Nanobody substitutions against a ribonuclease 3 DRBM domain

The starting design is a nanobody (VHH) of 123 residues, modelled against the double-stranded RNA-binding (DRBM) domain of ribonuclease 3 from Gloeobacter violaceus. Nothing here is measured in a lab: the structures are predictions, and each effect is judged from the computed interface.

Target sequence: NHKSALQELTQKLAAGELPEYRLVDPGPPFRYEVWALGRLWGSGEGPSKKLAQQRAARGAYAALRS

Starting nanobody: QVQLVESGGGLAKPGGSLRLSCVATGTDSILSNKGWYRQAPGKDRELVAEIKRVGDINYADSVKGRFTISRDDAKNAVYLQMSDLKSEDTAVYYCNIKEKLGLLPPGGTEDYWGQGTRVTVSS

Predicted complex (target, then binder):
């Protein structure tokens, strides 16, 4: 679950830091951005809000890990 | 304006120790990967050690077990403890900071280098 993995990562980087999911296209397809540490880290879209958020979280996780 | 200030280089005898320090200003330490590179005369610059913001550490094979990298995010600093120094460790050592900027323009990673600090290991 990339949303859970992303949350763990942001907490490791800064205590109390949580990912913020912002709906940027109400869809369908739905498009979300994921913000953390004052910056945009990922974006994703999908046929449901849940899938769009998961795809955004996957991208953000990879960006923060690199 | 980003500035990297390196210190701790100098002359050591084989088997000796040195501790390199690099303190940065103008970058966000928790968004940065930090590392040390070195360049010996007539050779290409090579990675010595890297410590990522997520805590992962990588060492060159030639220094494993002898060198230790660490970071202090409150001071925006990265350190290299060098022990059991050998003549082949003689080089100019460069601090490197890679700050991650996220997806919004300008985006990507900003790559910063120190001016270098000389380490000479000789009997």
């Amino acid at each position: 679950n990339h949303k859970s993995a992303l949350q763990e990562l942001t907490q490791k980087l800064a205590a109390g830091e949580l990912p913020e999911y912002r709906l940027v296209d109400p869809g369908p397809p739905f498009r979300y951005e994921v913000w953390a540490l004052g910056r945009l880290w990922g974006s994703g879209e999908g046929p449901s809000k849940k899938l769009a958020q998961q795809r955004a979280a996957r991208g953000a996780y990879a960006a923060l890990r690199s | 304006q980003v500035q990297l200030v390196e210190s701790g280089g100098g002359l050591a005898k084989p088997g000796g120790s040195l501790r390199l320090s690099c303190v940065a200003t103008g970058t966000d330490s928790i968004l940065s990967n930090k590392g040390w590179y070195r360049q010996a005369p007539g050779k290409d610059r090579e990675l010595v050690a890297e410590i990522k913001r997520v805590g992962d550490i990588n060492y060159a094979d030639s220094v494993k077990g002898r060198f230790t990298i660490s970071r202090d995010d409150a001071k925006n600093a990265v350190y290299l403890q060098m022990s059991d120094l050998k003549s082949e460790d003689t080089a100019v050592y460069y601090c490197n900071i890679k700050e991650k900027l996220g997806l919004l323009p300008p985006g990507g990673t900003e790559d910063y280098w120190g001016q270098g600090t000389r380490v000479t290991v000789s009997s």

Numbering runs sequentially along each chain, not by an antibody scheme. In CDR1, L31 rests on target L37, R39 and W41, and N33 hydrogen-bonds to the backbone of target S66. CDR2 faces the target's helices through R53, V54 and D56, which forms a salt bridge with target R65. CDR3 lies along a target strand, with K100 against W41, L103 paired backbone to backbone with L40, and L104 against W35 and L40.

Each step makes one substitution in the baseline, the best design so far. Substituted residues always belong to the nanobody.

Step 1. L104->G removes the CDR3 side chain that lies against target W35 and L40. Predicted affinity is much higher, and this becomes the baseline. G104 only grazes L40, while nanobody R53 gains contact with target W41. Less bulk, or glycine's greater backbone freedom, may let the loop settle better along the strand.

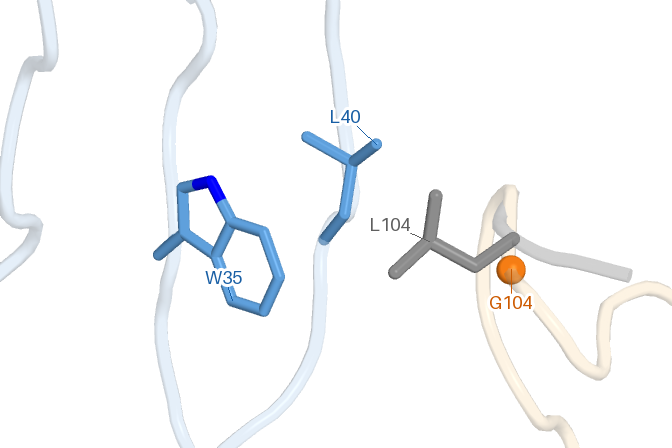
L104->G beside target W35 and L40, with the old side chain in gray, the new residue in orange and target residues in blue. The close-ups each come from a single predicted structure, whose polar contacts are dashed; the text counts only contacts that most of the models share.

Step 2. G104->F puts an aromatic ring where glycine just brushes target L40. The calculation strongly disfavors it, so G104 stays. The ring makes no more contact than glycine does, and nanobody R53 loses both its packing on target W41 and its hydrogen bond to the A63 backbone. Since leucine also trails glycine, this position probably has little use for a large hydrophobic group.

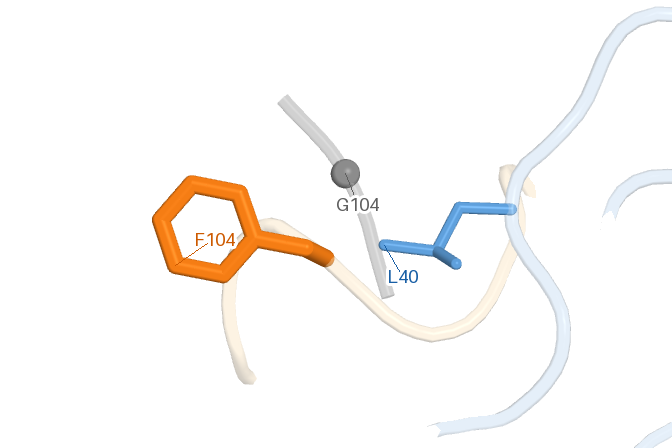
G104->F near target L40.

Step 3. R53->L replaces a CDR2 arginine that lies against target L13, W41 and L64 and hydrogen-bonds to the backbones of A63 and L64. Predicted affinity is higher, and L53 joins G104 in the baseline. The leucine packs on L13 and gives up those hydrogen bonds. Meanwhile target R39 gains a hydrogen bond from nanobody S29, a salt bridge with E99 and a hydrogen bond with the K100 backbone. A less bulky residue at 53 may allow the other loops to close around R39.

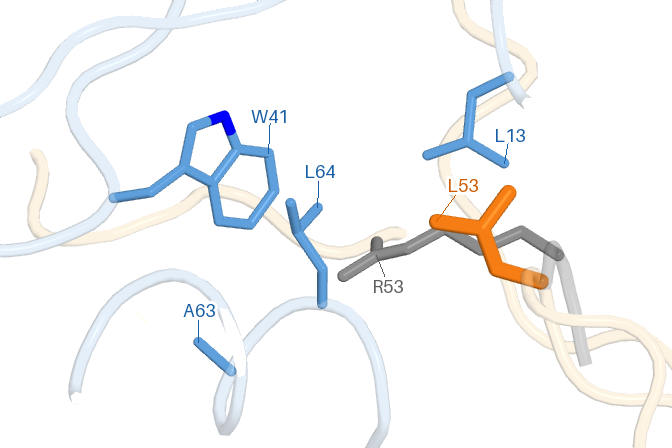
R53->L with target L13, W41, A63 and L64.

Step 4. I30->L changes the branching of a CDR1 residue that lightly touches target L13. Predicted affinity is essentially unchanged, and the baseline keeps I30. L30 has no consistent contact with the target, and nanobody S29 loses its hydrogen bond to target R39. Neither contact appears to matter much.

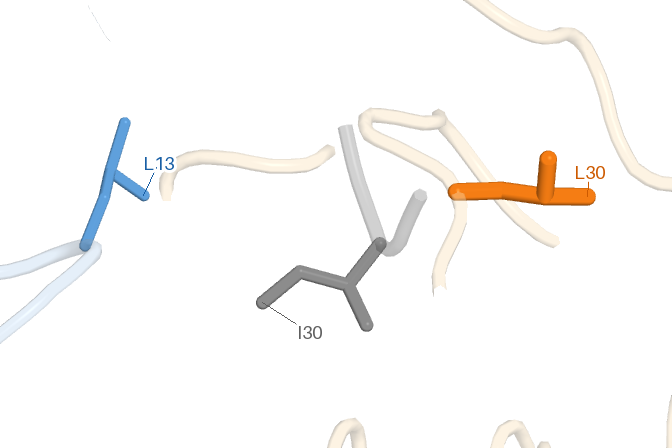
I30->L near target L13.

Step 5. G102->F adds a ring at a CDR3 glycine that skims target L40 and W41. Predicted affinity is much lower, and the glycine is retained. F102 packs on L40, but neighboring L103 loses contact with target G42. The added bulk may shift the loop where it pairs with the strand.

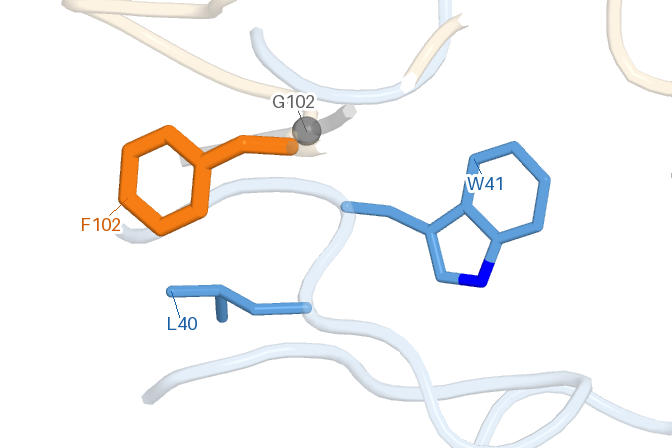
G102->F beside target L40 and W41.

Step 6. L53->K returns a positive charge to the CDR2 position resting on target L13. The calculation rates the two about equally, so L53 remains. K53 packs on L13 and L64 and hydrogen-bonds to the L64 backbone. Nanobody I30 gains packing on target L13, and the V54 backbone bonds to target K12. In exchange, S29 and K100 lose their hydrogen bonds to target R39, and K100 loses its bond to the A63 backbone. Gains and losses seem to cancel, and charge alone is unlikely to be arginine's drawback here.

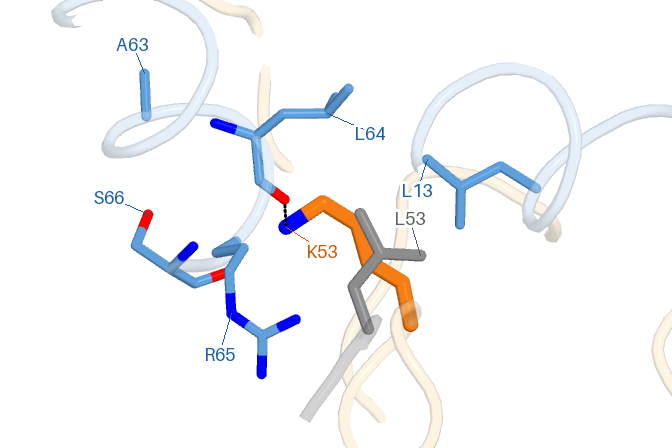
L53->K with target L13, A63, L64, R65 and S66.

Step 7. V54->Y enlarges a CDR2 residue that sits against target L9 and R65. This is strongly disfavored by the calculation and is dropped. Y54 keeps both partners and hydrogen-bonds to the R65 backbone. Nanobody K100 gains a bond to the target S66 backbone, while S29 loses its bond to R39. The contacts do not explain so large a fall, though a compact side chain may simply fit these helices better.

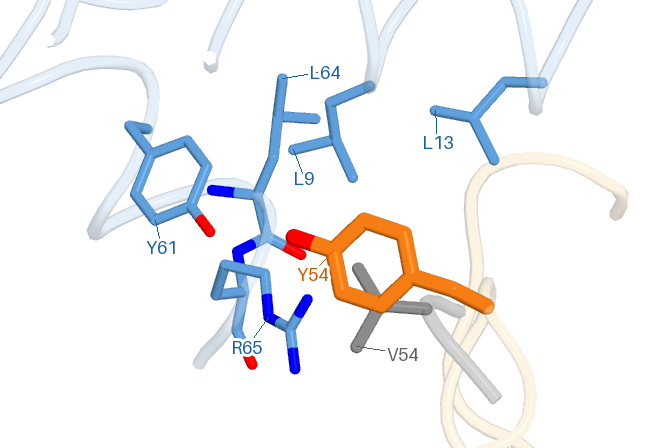
V54->Y among target L9, L13, Y61, L64 and R65.

Step 8. G102->L places an aliphatic side chain at the glycine that passes lightly over target L40 and W41. The result is a much lower predicted affinity, and G102 stays. L102 packs on target R39 instead. Nanobody L31 loses target L37, and K100 loses both its backbone bond to R39 and its packing on W41. Together with the phenylalanine result, this suggests that the loop needs glycine's small size or flexibility here.

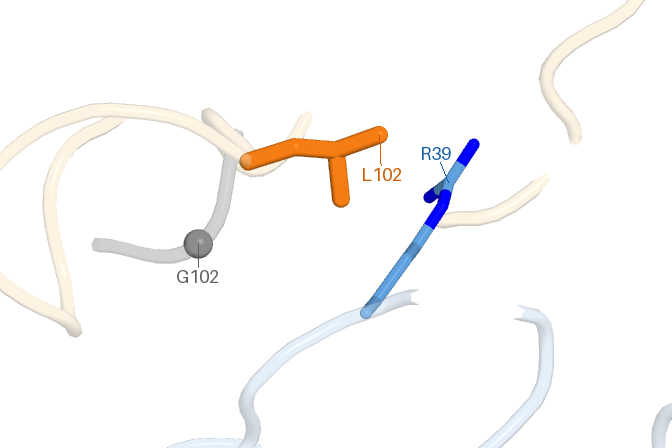
G102->L near target R39, with the old binder laid onto the new pose.

Step 9. L101->V shortens a CDR3 residue that has only glancing contact with target R39. Predicted affinity is lower, so L101 is kept. V101 grazes R39 and W41, while nanobody S29 and L31 lose their hold on R39. Leucine may matter more for shaping the loop than for touching the target.

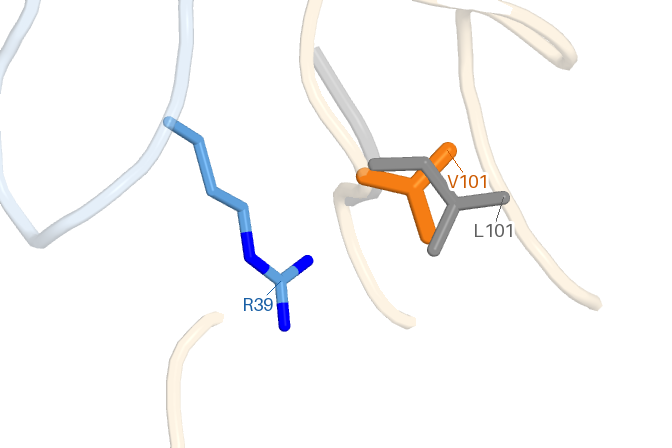
L101->V near target R39.

Step 10. L101->D sets a negative charge at the same position, where leucine brushes target R39. The calculation strongly disfavors the change, and the baseline stands. D101 forms a salt bridge with R39, but nanobody E99 loses its own. The new acid apparently competes for an arginine that already has a partner, and it also removes whatever support leucine gives the loop.

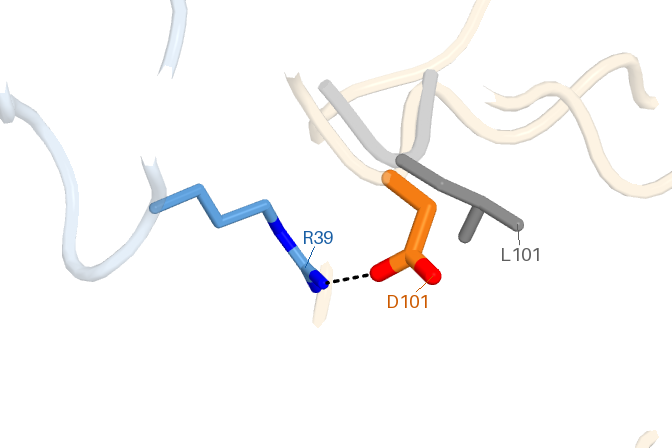
L101->D beside target R39.

Step 11. L103->Y alters the CDR3 residue that shares a backbone hydrogen bond with target L40 and packs along L40, W41 and G42. Predicted affinity comes out lower, and L103 remains. Y103 preserves all these contacts and extends to target S43. No lost contact accounts for the decline, so the larger ring may just fit the strand less well.

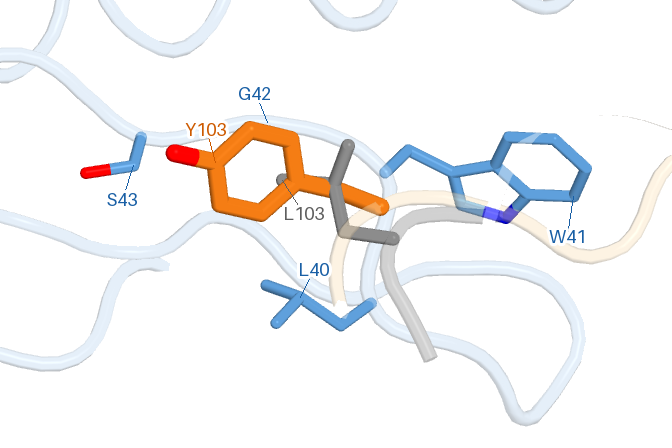
L103->Y along target L40, W41, G42 and S43.

Step 12. K100->I replaces a CDR3 lysine that packs on target W41 and L64 and hydrogen-bonds to S66 and the A63 backbone, while its own backbone bonds to R39. Predicted affinity is much lower, and the substitution is discarded. I100 holds on to R39 and W41 but loses A63, L64 and S66, and nanobody N33 also lets go of S66. Isoleucine probably lacks the reach and the hydrogen-bond donor needed at the end of the target's last helix.

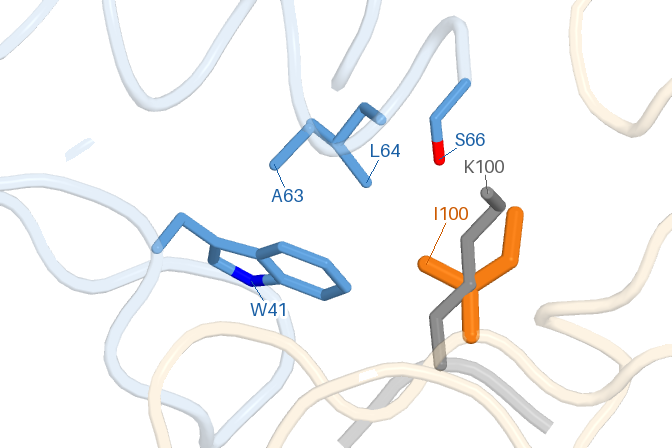
K100->I with target W41, A63, L64 and S66.

Step 13. L101->P constrains the CDR3 backbone where leucine barely meets target R39. The calculation disfavors it, leaving L101 in place. P101 grazes R39 and L40, and R39 loses both its hydrogen bond with nanobody S29 and its salt bridge with E99. Each replacement at 101 disturbs other contacts to R39, consistent with leucine helping to position the surrounding loops.

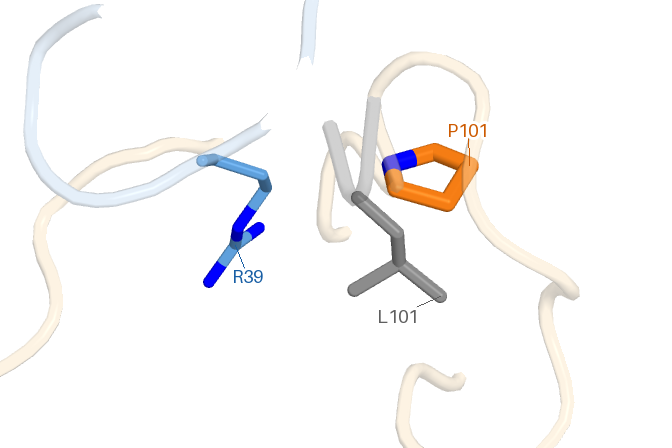
L101->P near target R39.

Step 14. K100->D reverses the charge of the lysine that crosses target W41 to reach A63, L64 and S66. Predicted affinity falls steeply, and the baseline is unchanged. Like isoleucine, D100 retains only the backbone bond to target R39 and the packing on W41. Backbone carbonyls exposed at a helix's C-terminal end generally suit positive donors, so a short acid is probably a poor match.

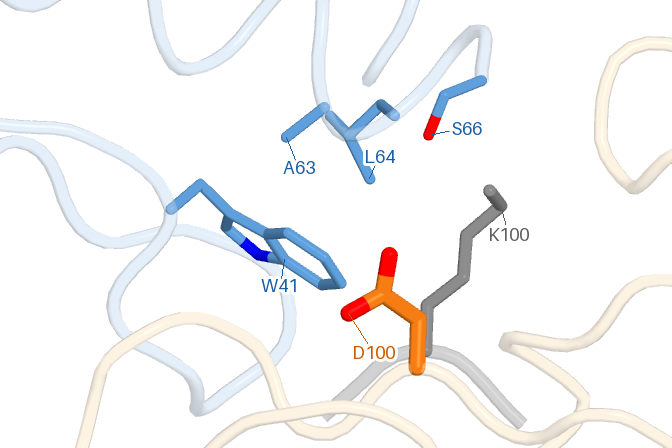
K100->D with target W41, A63, L64 and S66.

Step 15. K100->R puts a guanidinium group on the residue that contacts target R39, W41, A63, L64 and S66. This is favored by the calculation, and R100 enters the baseline alongside L53 and G104. It keeps the W41 packing and the hydrogen bonds to R39, A63 and S66, though not the L64 contact. Nanobody D28 gains a salt bridge with R39 as S29 loses its bond there. Arginine preserves the long, positive donor that isoleucine and aspartate lack, and its edge over lysine may come from better bonding geometry or the new salt bridge.

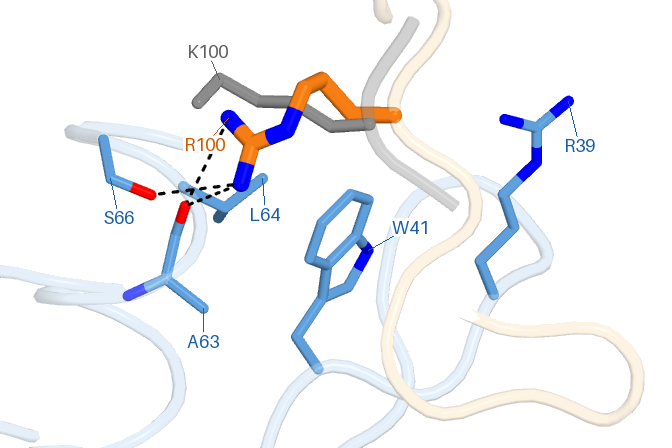
K100->R with target R39, W41, A63, L64 and S66.

Step 16. L31->F enlarges the CDR1 residue nestled against target L37, R39 and W41. Predicted affinity is much lower, so L31 stays. F31 keeps these partners and also reaches target L64. The contacts alone leave the drop unexplained, but the ring may be too large for the space.

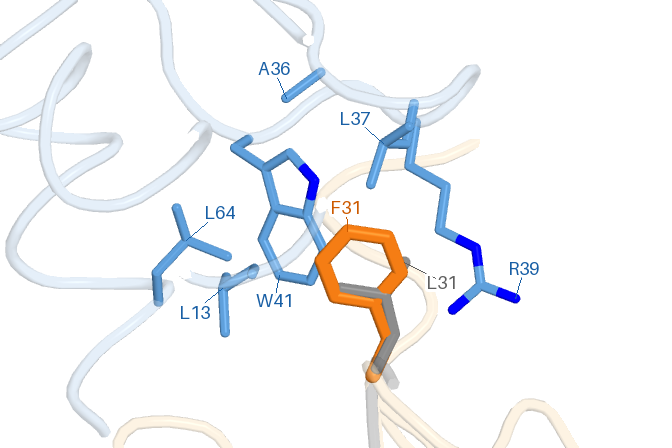
L31->F among target L13, A36, L37, R39, W41 and L64.

Step 17. L103->N makes a polar residue of the leucine lying along target L40, W41 and G42. It is strongly disfavored by the calculation and is not carried forward. N103 keeps the backbone pairing with L40, still packs on W41 and adds a bond to the W41 backbone, but it no longer packs on L40 or G42. Nanobody D28 loses its salt bridge with target R39, and L31 loses W41. Given the tyrosine result, this position seems to need nonpolar coverage of about leucine's size.

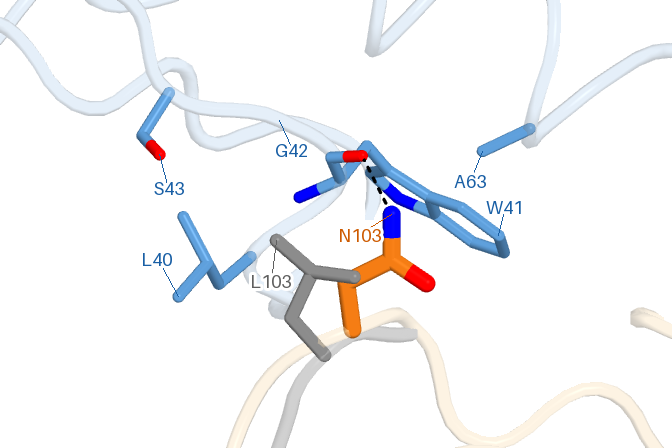
L103->N along target L40, W41, G42 and S43, with A63 also shown.

Step 18. L53->F introduces a ring at the CDR2 leucine, which in the current baseline rests on target L13 and L64. Predicted affinity is much lower, and L53 is retained. F53 adds contact with target W41, and nanobody V54 now packs on L13 and L64 too. These gains do not explain the outcome. Arginine and phenylalanine both end in broad, flat groups, which may fit here less well than leucine or slender lysine.

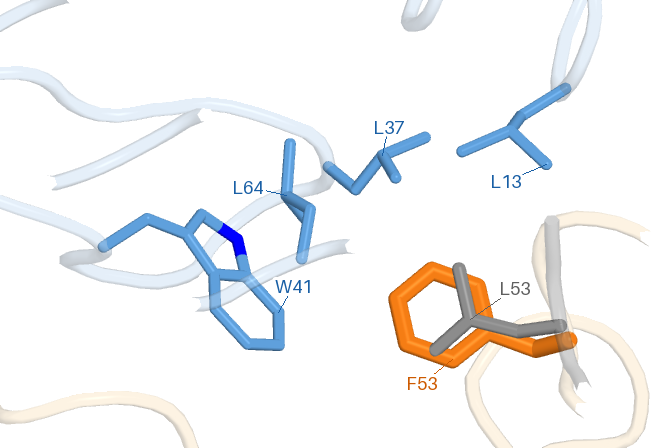
L53->F with target L13, L37, W41 and L64.

Step 19. V54->E brings an acid to the CDR2 position packed against target L9 and R65. The calculation disfavors it, and V54 stays. E54 still packs on R65 and its backbone bonds to target K12, but it loses L9 and forms no salt bridge. As with tyrosine, a longer side chain with a polar end appears less suitable than compact, nonpolar valine.

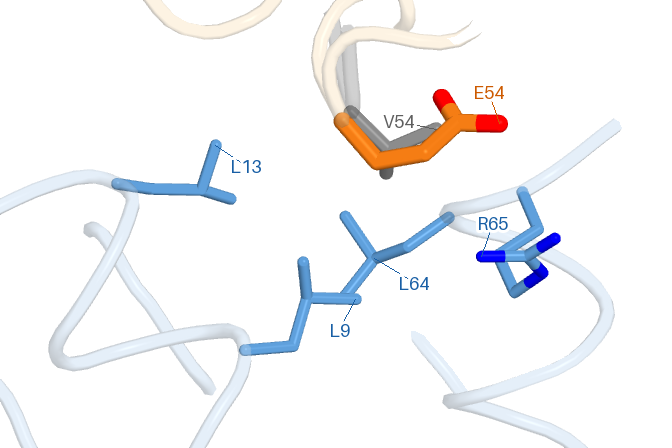
V54->E with target L9, L13, L64 and R65.

The best design overall comes from step 15 and carries R53->L/K100->R/L104->G. Its predicted affinity is much higher than that of the start, and its interface is modelled with confidence.

Final nanobody: QVQLVESGGGLAKPGGSLRLSCVATGTDSILSNKGWYRQAPGKDRELVAEIKLVGDINYADSVKGRFTISRDDAKNAVYLQMSDLKSEDTAVYYCNIKERLGLGPPGGTEDYWGQGTRVTVSS

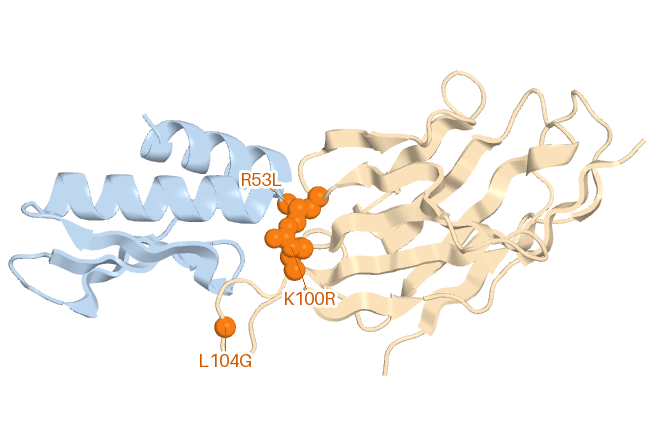
The final complex, with the target in pale blue, the nanobody in pale orange and the positions that differ from the start as orange spheres.

The predictions favor a binder that covers both the target's R39 to G42 strand and the adjacent helix ends. On the strand side, they favor leucine at nanobody 103, paired with the backbone of target L40, and leucine at 31 against target L37, R39 and W41. Position 100 does best with a long, positive donor, preferably arginine, that crosses W41 to reach A63 and S66. Glycine is preferred at 102 and 104, and leucine at 101 despite its slight contact.

On the helix side, the predictions favor leucine or lysine at nanobody 53 against target L13 and L64, and valine at 54 against L9 and R65. In the final model, nanobody D28 and E99 pair with target R39, D56 pairs with R65, and N33 and K52 meet S66, although none of these nanobody positions is varied here.

The calculations argue against aromatic rings at 31, 53, 54 and 102 to 104, acids at 54, 100 and 101, a shorter side chain at 100, and asparagine at 103. An extra contact is often accompanied by lower predicted affinity, so the favored side chains appear to be those that fit their space and let the loops stay seated together.